The surface this nanobody covers is a stretch of neighbouring helices and a short loop, where a patch of alanines lies among charged and polar side chains. It belongs to a four-helix bundle copper-binding protein from Cytophagales.

Target sequence: MRTQDKELIRKLADCAAACHACAVACLEEENVKKMAECIRLDLDCSSSCENAIGYVSRGSRYVNEIVKQCSVISKACEEECRKHDSDHCQACADACHACHQACEAFV

Starting nanobody: EVQLVESGGGLVQPGGSLTLSCAASGFTVSDYFMAWYRQAPGKKRELVAYIYTDGTTDYMKSVKGRFTISRDNAKNSVYLQMNSLRAEDTAVYYCAAVDFARVKTYWGQGTLVTVSS

Here is the predicted structure of the unmutated complex.
């Protein structure tokens, strides 16, 4: 496996984990409705990251399209999570940022 | 107990340099996303630079080319070399360790950097 593939897979895995954990933490807040957009993007981003790991690992002919989609979604998730001051949102935003940068470097 | 202790802040003239240090205890710095944040008066805390567990780094646009983050695993420490300092770099600088799986950030106490004539 190429060094770039290993770097991307690590960031995808961290981002997926952070997004799942952030979504659950958001559901535990007193004002869940305020967190709805963050939760939606967390779910989209975690799913996209998990899917992208498979395409990178298989060396799929479609890997660039999938990684580009993940780049778009992780950037959107980062931007939404940065709006919220909680530790879970800020930590998730950091993971999404690193994931977005790794996706951009890959394509 | 997780602890992060920043040092190296101070008063410096525009164009000058400073090295910030972050000494960690209670965990291994190479196991975490390590970052420097800063907070200027009246502004939100912002991510400045990070070093990922695999050693890859990135920087906010305004500091890219001027700041360098590094990690010394033997000293369990992270550094921020700040060159070509500008007045807008004046802020309290915080070291952070981020646990993505728990979505938790561990913060240092901060170290003040003042860039003024």

All structures and outcomes here are computed, with a prediction of the interface deciding each verdict in place of an experiment. Residues are numbered sequentially along each chain, not by an antibody scheme. Substitutions are always in the binder, either in its three variable loops (CDR1 to CDR3) or in the framework supporting them. Each candidate is compared with the parent sequence, the best design so far, and only a predicted gain is carried forward.

The first candidate is T56S, in CDR2, where threonine hydrogen-bonds to target K11. Predicted binding is essentially unchanged. Serine makes the same bond, which suggests that the threonine's methyl group adds little.

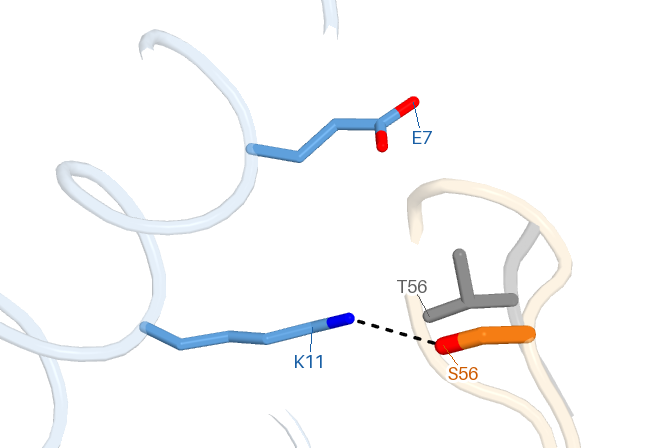
T56S beside target E7 and K11, with the old side chain gray, the new one orange and target residues blue. The close-ups each come from a single predicted structure, whose polar contacts are dashed; the description keeps to bonds found in a majority of the models.

F33Y adds a hydroxyl to a CDR1 ring that rests against target D94. The candidate is predicted to bind far worse. It has no reliable placement on the target, so its contacts cannot tell us why.

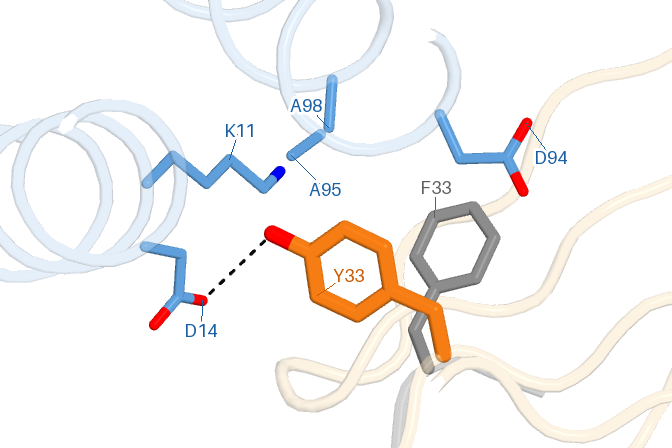
F33Y with target K11, D14, D94, A95 and A98.

Next comes Y50W+D54G+F100H+T105S. In CDR2, Y50 lies against target H97 and A98, while D54 forms a salt bridge with target K11 near the like-charged target E7. In CDR3, F100 covers target D14, D94 and A95, and T105 grazes target D87 and A91. The result is a large predicted loss. The modelled complex is too uncertain to read, and no single substitution can take the blame.

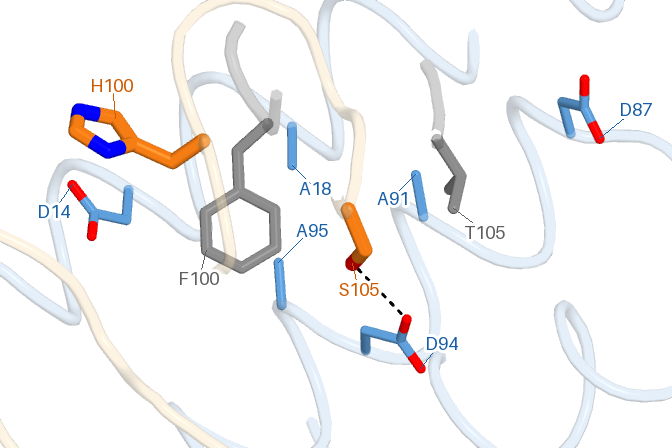
F100H and T105S with target D14, A18, D87, A91, D94 and A95.

Y50L changes only the tyrosine lying on target H97 and A98. It comes out far behind in the prediction, without a dependable binding geometry. A plausible reason is that a shorter, branched leucine cannot replace the broad face of an aromatic ring.

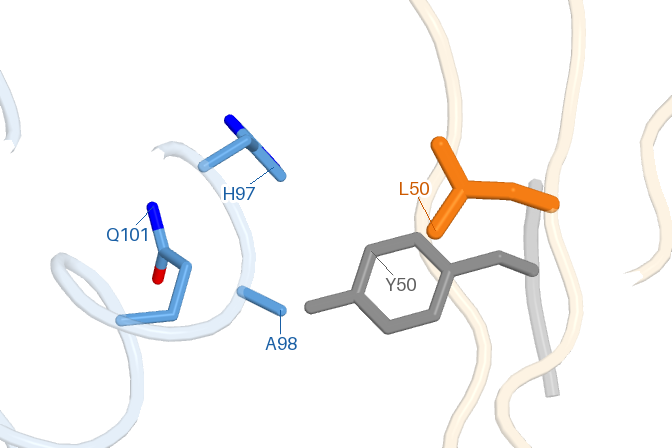
Y50L near target H97, A98 and Q101.

Y50F+D54Y+T56H+V98I alters that same tyrosine, both polar partners of target K11, and a CDR3 valine that touches target A91. This is a much poorer predicted binder, and its position on the target is unresolved. Removing the charge that pairs with the lysine may contribute, though that change is not isolated.

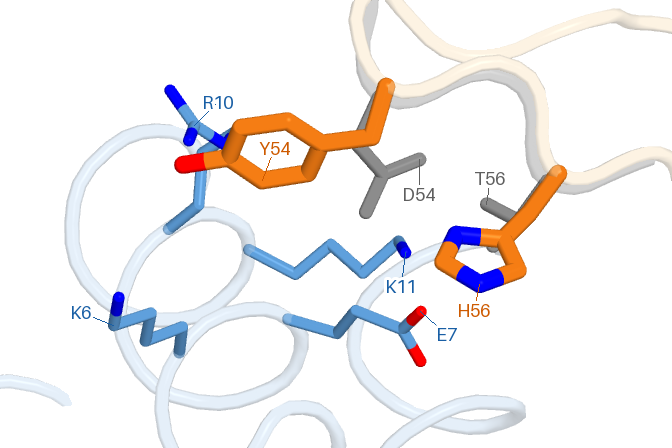
D54Y and T56H, laid onto the earlier design's pose, with target K6, E7, R10 and K11.

T105K puts a long, positive side chain where threonine only brushes target D87 and A91. It is predicted to improve binding and joins the parent sequence. The lysine reaches target Q90 and forms a salt bridge with target D94, although it also approaches the positive target R82. Elsewhere, binder Y37 gains a hydrogen bond to target R82, and binder L47 and D54 meet target H97 and R10, respectively. The longer reach seems to outweigh any repulsion.

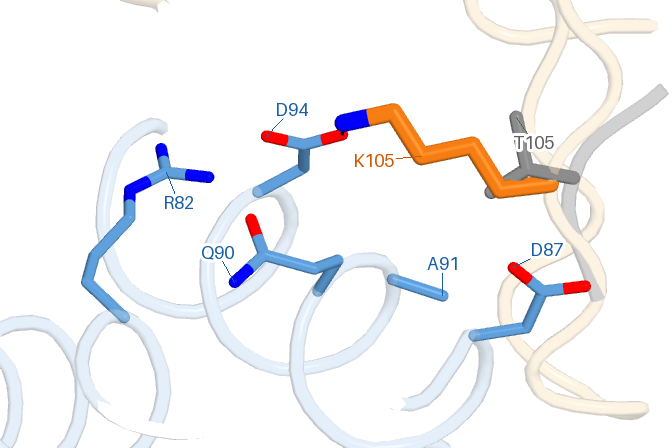
T105K among target R82, D87, Q90, A91 and D94.

A101Q lengthens a CDR3 residue that makes only glancing contact with target A21. The prediction stays about level. Glutamine engages that alanine no more closely, and binder Y50 loses its contact with target H97. The parent sequence keeps A101.

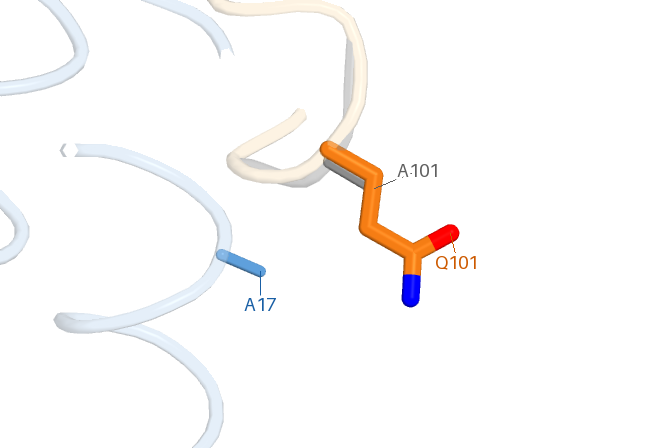
A101Q beside target A17.

D58E+V98I+V103A+K105Q changes a hydrogen-bond partner of target Q101 and three CDR3 residues. Binder V98 touches target A91 and D94, V103 nestles among target A18, A21, C22, H88 and A91, and K105 pairs with target D94. Together the substitutions are predicted to impair binding severely. Binder E58 hardly reaches its partner, I98 and Q105 rest on target A91, and A103 keeps target A21 and H88, adding a backbone hydrogen bond to the latter. The lost salt bridge and thinner packing could both matter.

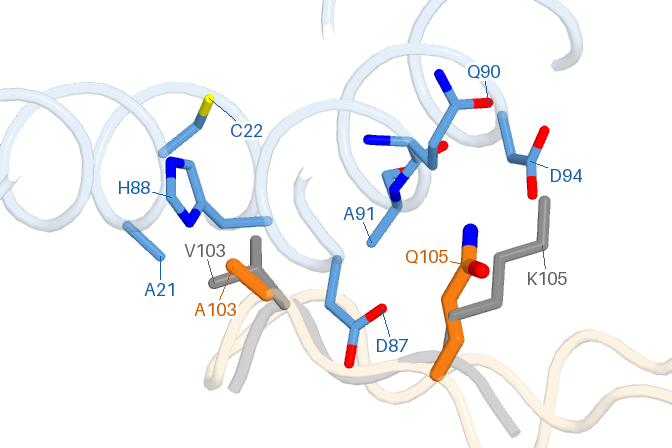
V103A and K105Q with target A21, C22, D87, H88, Q90, A91 and D94.

F33Y is now made in the parent sequence carrying K105, where the phenylalanine still leans on target D94. The predicted loss is large. The tyrosine hydrogen-bonds to target D14 and touches target A95 and A98, but binder Y50 shifts from target A98 toward D94, and binder Y37 loses its bond to target R82. A new hydrogen bond may not repay the rearrangement needed to fit it.

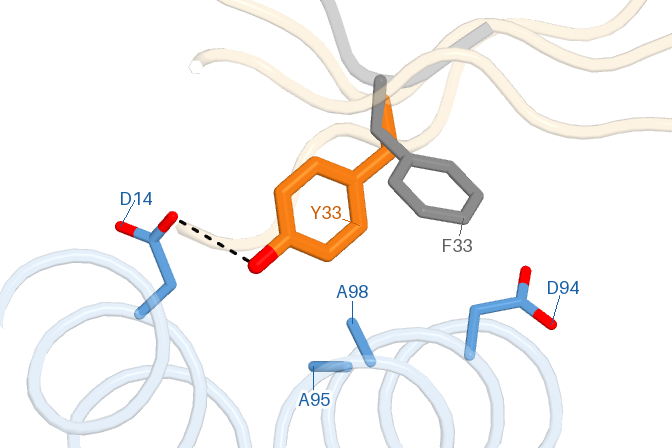
F33Y with target D14, D94, A95 and A98.

K105M removes the charge from the side chain that touches target Q90, pairs with target D94 and sits near target R82. It comes out ahead in the prediction, and M105 is carried forward. Methionine settles against target D87 and A91. Binder Y37, L47 and D58 gain contacts with target D94, R82 and H97, respectively, while some others, including those to target R10, lapse. The salt bridge appears dispensable: a long nonpolar chain probably fills this space well without repelling the arginine.

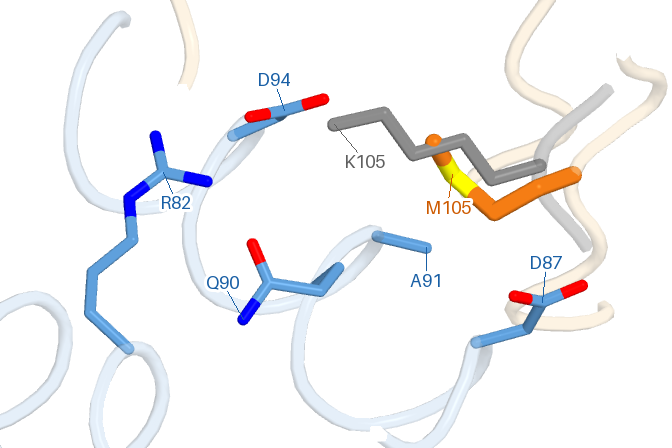
K105M among target R82, D87, Q90, A91 and D94.

V103L adds a carbon to the valine enclosed by target A18, A21, C22, H88 and A91. The candidate is predicted to bind much worse. Leucine touches the same residues, yet binder W107 loses a hydrogen bond to target D87 and binder Y37 no longer presses on target D94. The hollow may be too shallow for leucine, which would displace the nearby framework.

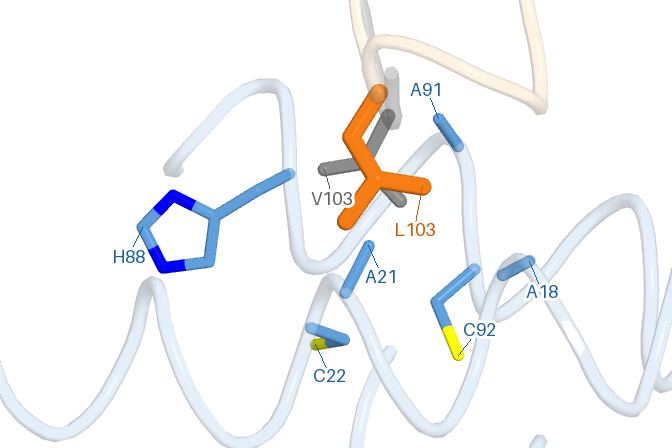
V103L with target A18, A21, C22, H88, A91 and C92.

A101Q returns, now alongside M105, with the alanine just skimming target A17 and A21. There is no appreciable predicted change, so it is not kept. Glutamine stays equally peripheral, and binder Y37 loses its packing against target D94.

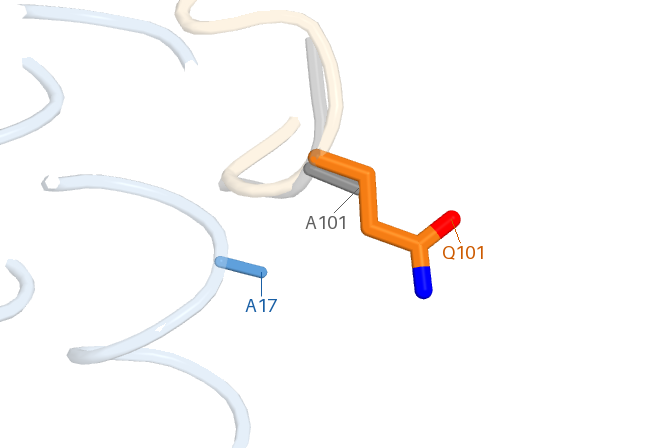
A101Q next to target A17.

V103Y places an aromatic ring in the valine's hollow, between target A18, A21 and C22 on one side and target H88 and A91 on the other. A large predicted loss follows. Tyrosine retains target A21 and H88 and reaches A25, but gives up the rest. As with leucine, excess bulk is the likely cause.

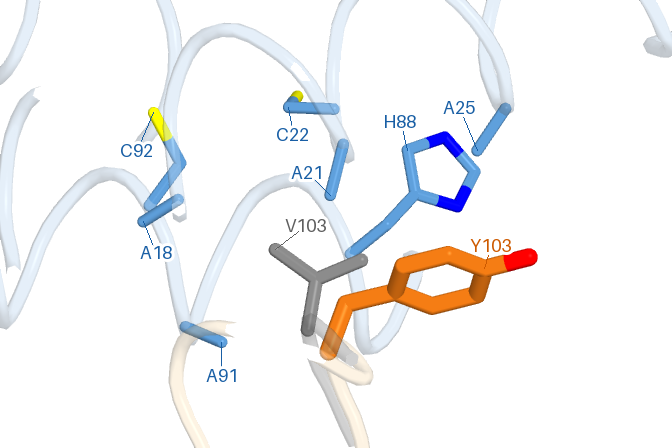
V103Y with target A18, A21, C22, A25, H88, A91 and C92.

In T57I+D99E+F100L+A101Q, the first two positions have no consistent contact with the target. Binder F100 covers target D14, D94 and A95, and A101 lightly touches target A17 and A21. The combination is a better predicted binder, and all four substitutions enter the parent sequence. Binder L100 keeps target D94 and A95, while binder Q101 now hydrogen-bonds to target D14 and lies against target A17. Binder V103 also reaches target C92, whereas I57 and E99 remain unengaged. Since A101Q alone is neutral, the smaller leucine may be opening a path to the aspartate, but the gain belongs to the set.

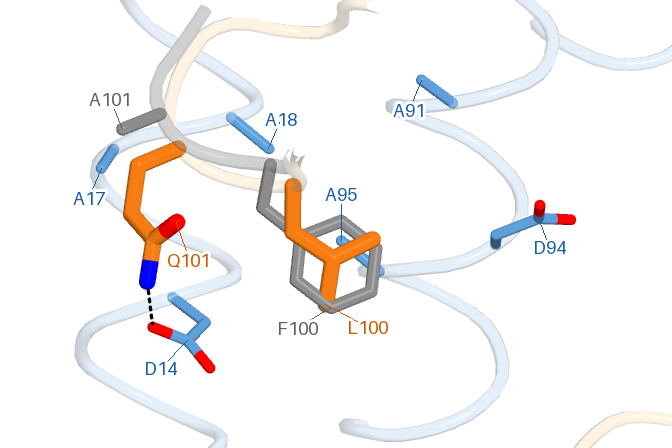
F100L and A101Q with target D14, A17, A18, A91, D94 and A95.

V103A trims the valine, whose hollow now includes target C92. Predicted binding holds about steady, and valine stays. Alanine touches only target A21 and H88, while binder L100 picks up target D14. Underfilling this site seems much easier to tolerate than overfilling it.

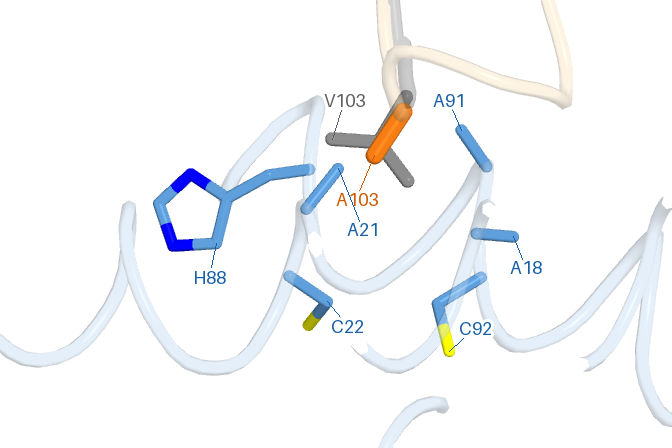
V103A with target A18, A21, C22, H88, A91 and C92.

L100H exchanges the leucine on target D94 and A95 for a polar ring. It falls far behind in the prediction. Histidine leaves both residues and only grazes target D14 and A18. Phenylalanine and leucine both sit against target A95, suggesting that this position needs nonpolar packing despite the acids nearby.

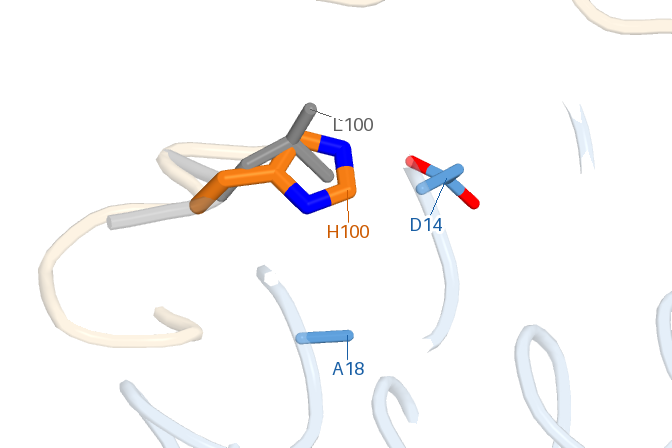
L100H, with the old binder laid onto the new pose, near target D14 and A18.

F33I+Y50H+D54Y+Q101L spans all three loops. It replaces the rings on target D94 and on target H97 and A98, the salt bridge to target K11, and the glutamine bonded to target D14. Binding is predicted to be far worse. No trustworthy arrangement of the complex emerges, so contacts cannot separate the four effects.

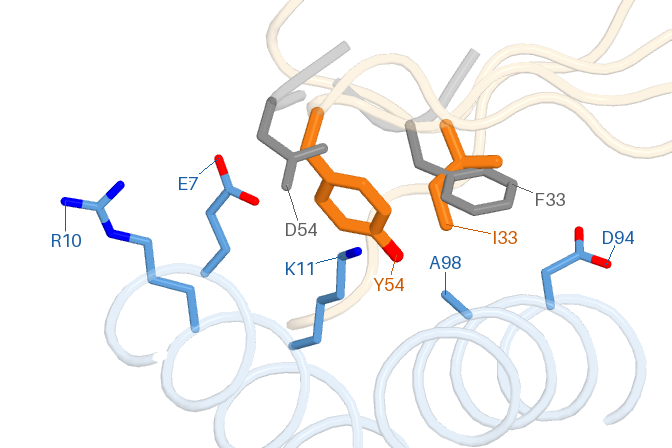
D54Y and F33I with target E7, R10, K11, D94 and A98.

F33I alone swaps the ring on target D94 for a branched aliphatic side chain. This is predicted to impair binding greatly. Isoleucine finds no lasting contact, binder L100 slips from target D94 toward D14, and binder Q101 loses its hydrogen bond to target D14 and its contact with target A17. Taken with F33Y, this suggests that phenylalanine's exact shape helps position its neighbours.

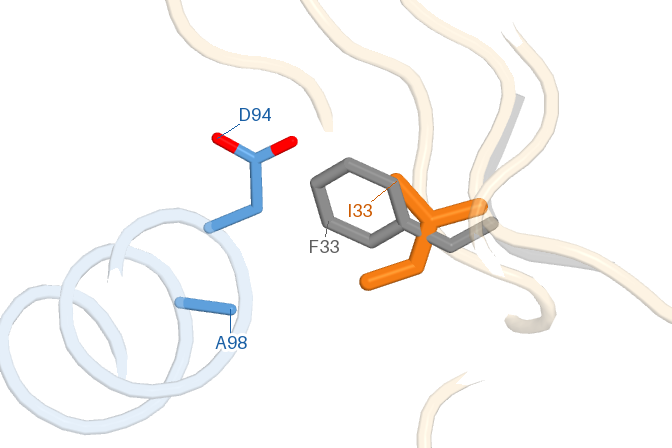
F33I beside target D94 and A98.

L100I+Q101G+R102K+V103A rewrites a run of CDR3. Binder L100 rests on target D94 and A95, Q101 engages target D14 and A17, R102 skims target A21, and V103 fills the hollow. The candidate is a far poorer predicted binder. Isoleucine touches target D14 and A95, glycine and lysine make only faint contacts, and alanine keeps target A21, C22 and H88. Because V103A alone is neutral, the cause probably involves the other substitutions, perhaps through the lost hydrogen bond or a floppier loop.

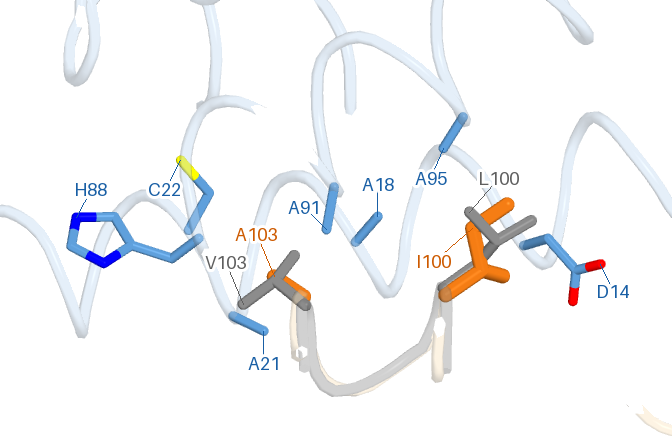
V103A and L100I with target D14, A18, A21, C22, H88, A91 and A95.

The best design overall carries T57I+D99E+F100L+A101Q+T105M. It is predicted to bind far better than the starting nanobody, and its interface is modelled with confidence.

Final sequence: EVQLVESGGGLVQPGGSLTLSCAASGFTVSDYFMAWYRQAPGKKRELVAYIYTDGTIDYMKSVKGRFTISRDNAKNSVYLQMNSLRAEDTAVYYCAAVELQRVKMYWGQGTLVTVSS

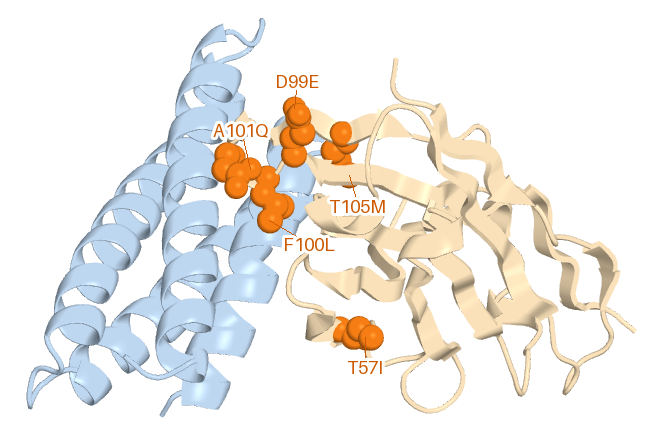
The whole final complex, with the target pale blue, the binder pale orange and side chains that differ from the start as orange spheres.

Against this target, the predictions favor a CDR3 that lays well-sized nonpolar side chains over the alanine-rich patch. Binder position 103 suits a small residue, valine or alanine, beside target A21 and H88. Position 105 does best, among the residues tried, with methionine across target D87, Q90 and A91, and binder V98 also rests on that alanine. Leucine at 100 covers target D94 and A95, and in its company glutamine at 101 can bond to target D14. In the other loops, the predictions favor keeping phenylalanine at 33 and tyrosine at 50.

Polar contacts surround this core in the model. Binder Y52 bonds to target D14, D54 and T56 to target K11, and D58 to target H97. The framework joins in, with Y37 bonding to target R82 and D94, K44 to target D85, and W107 to target D87, although the individual worth of these bonds is untested. The changes to avoid, by these predictions, are extra bulk at 103, histidine at 100, an aliphatic replacement for the ring at 33 or 50, and even one added hydroxyl at 33.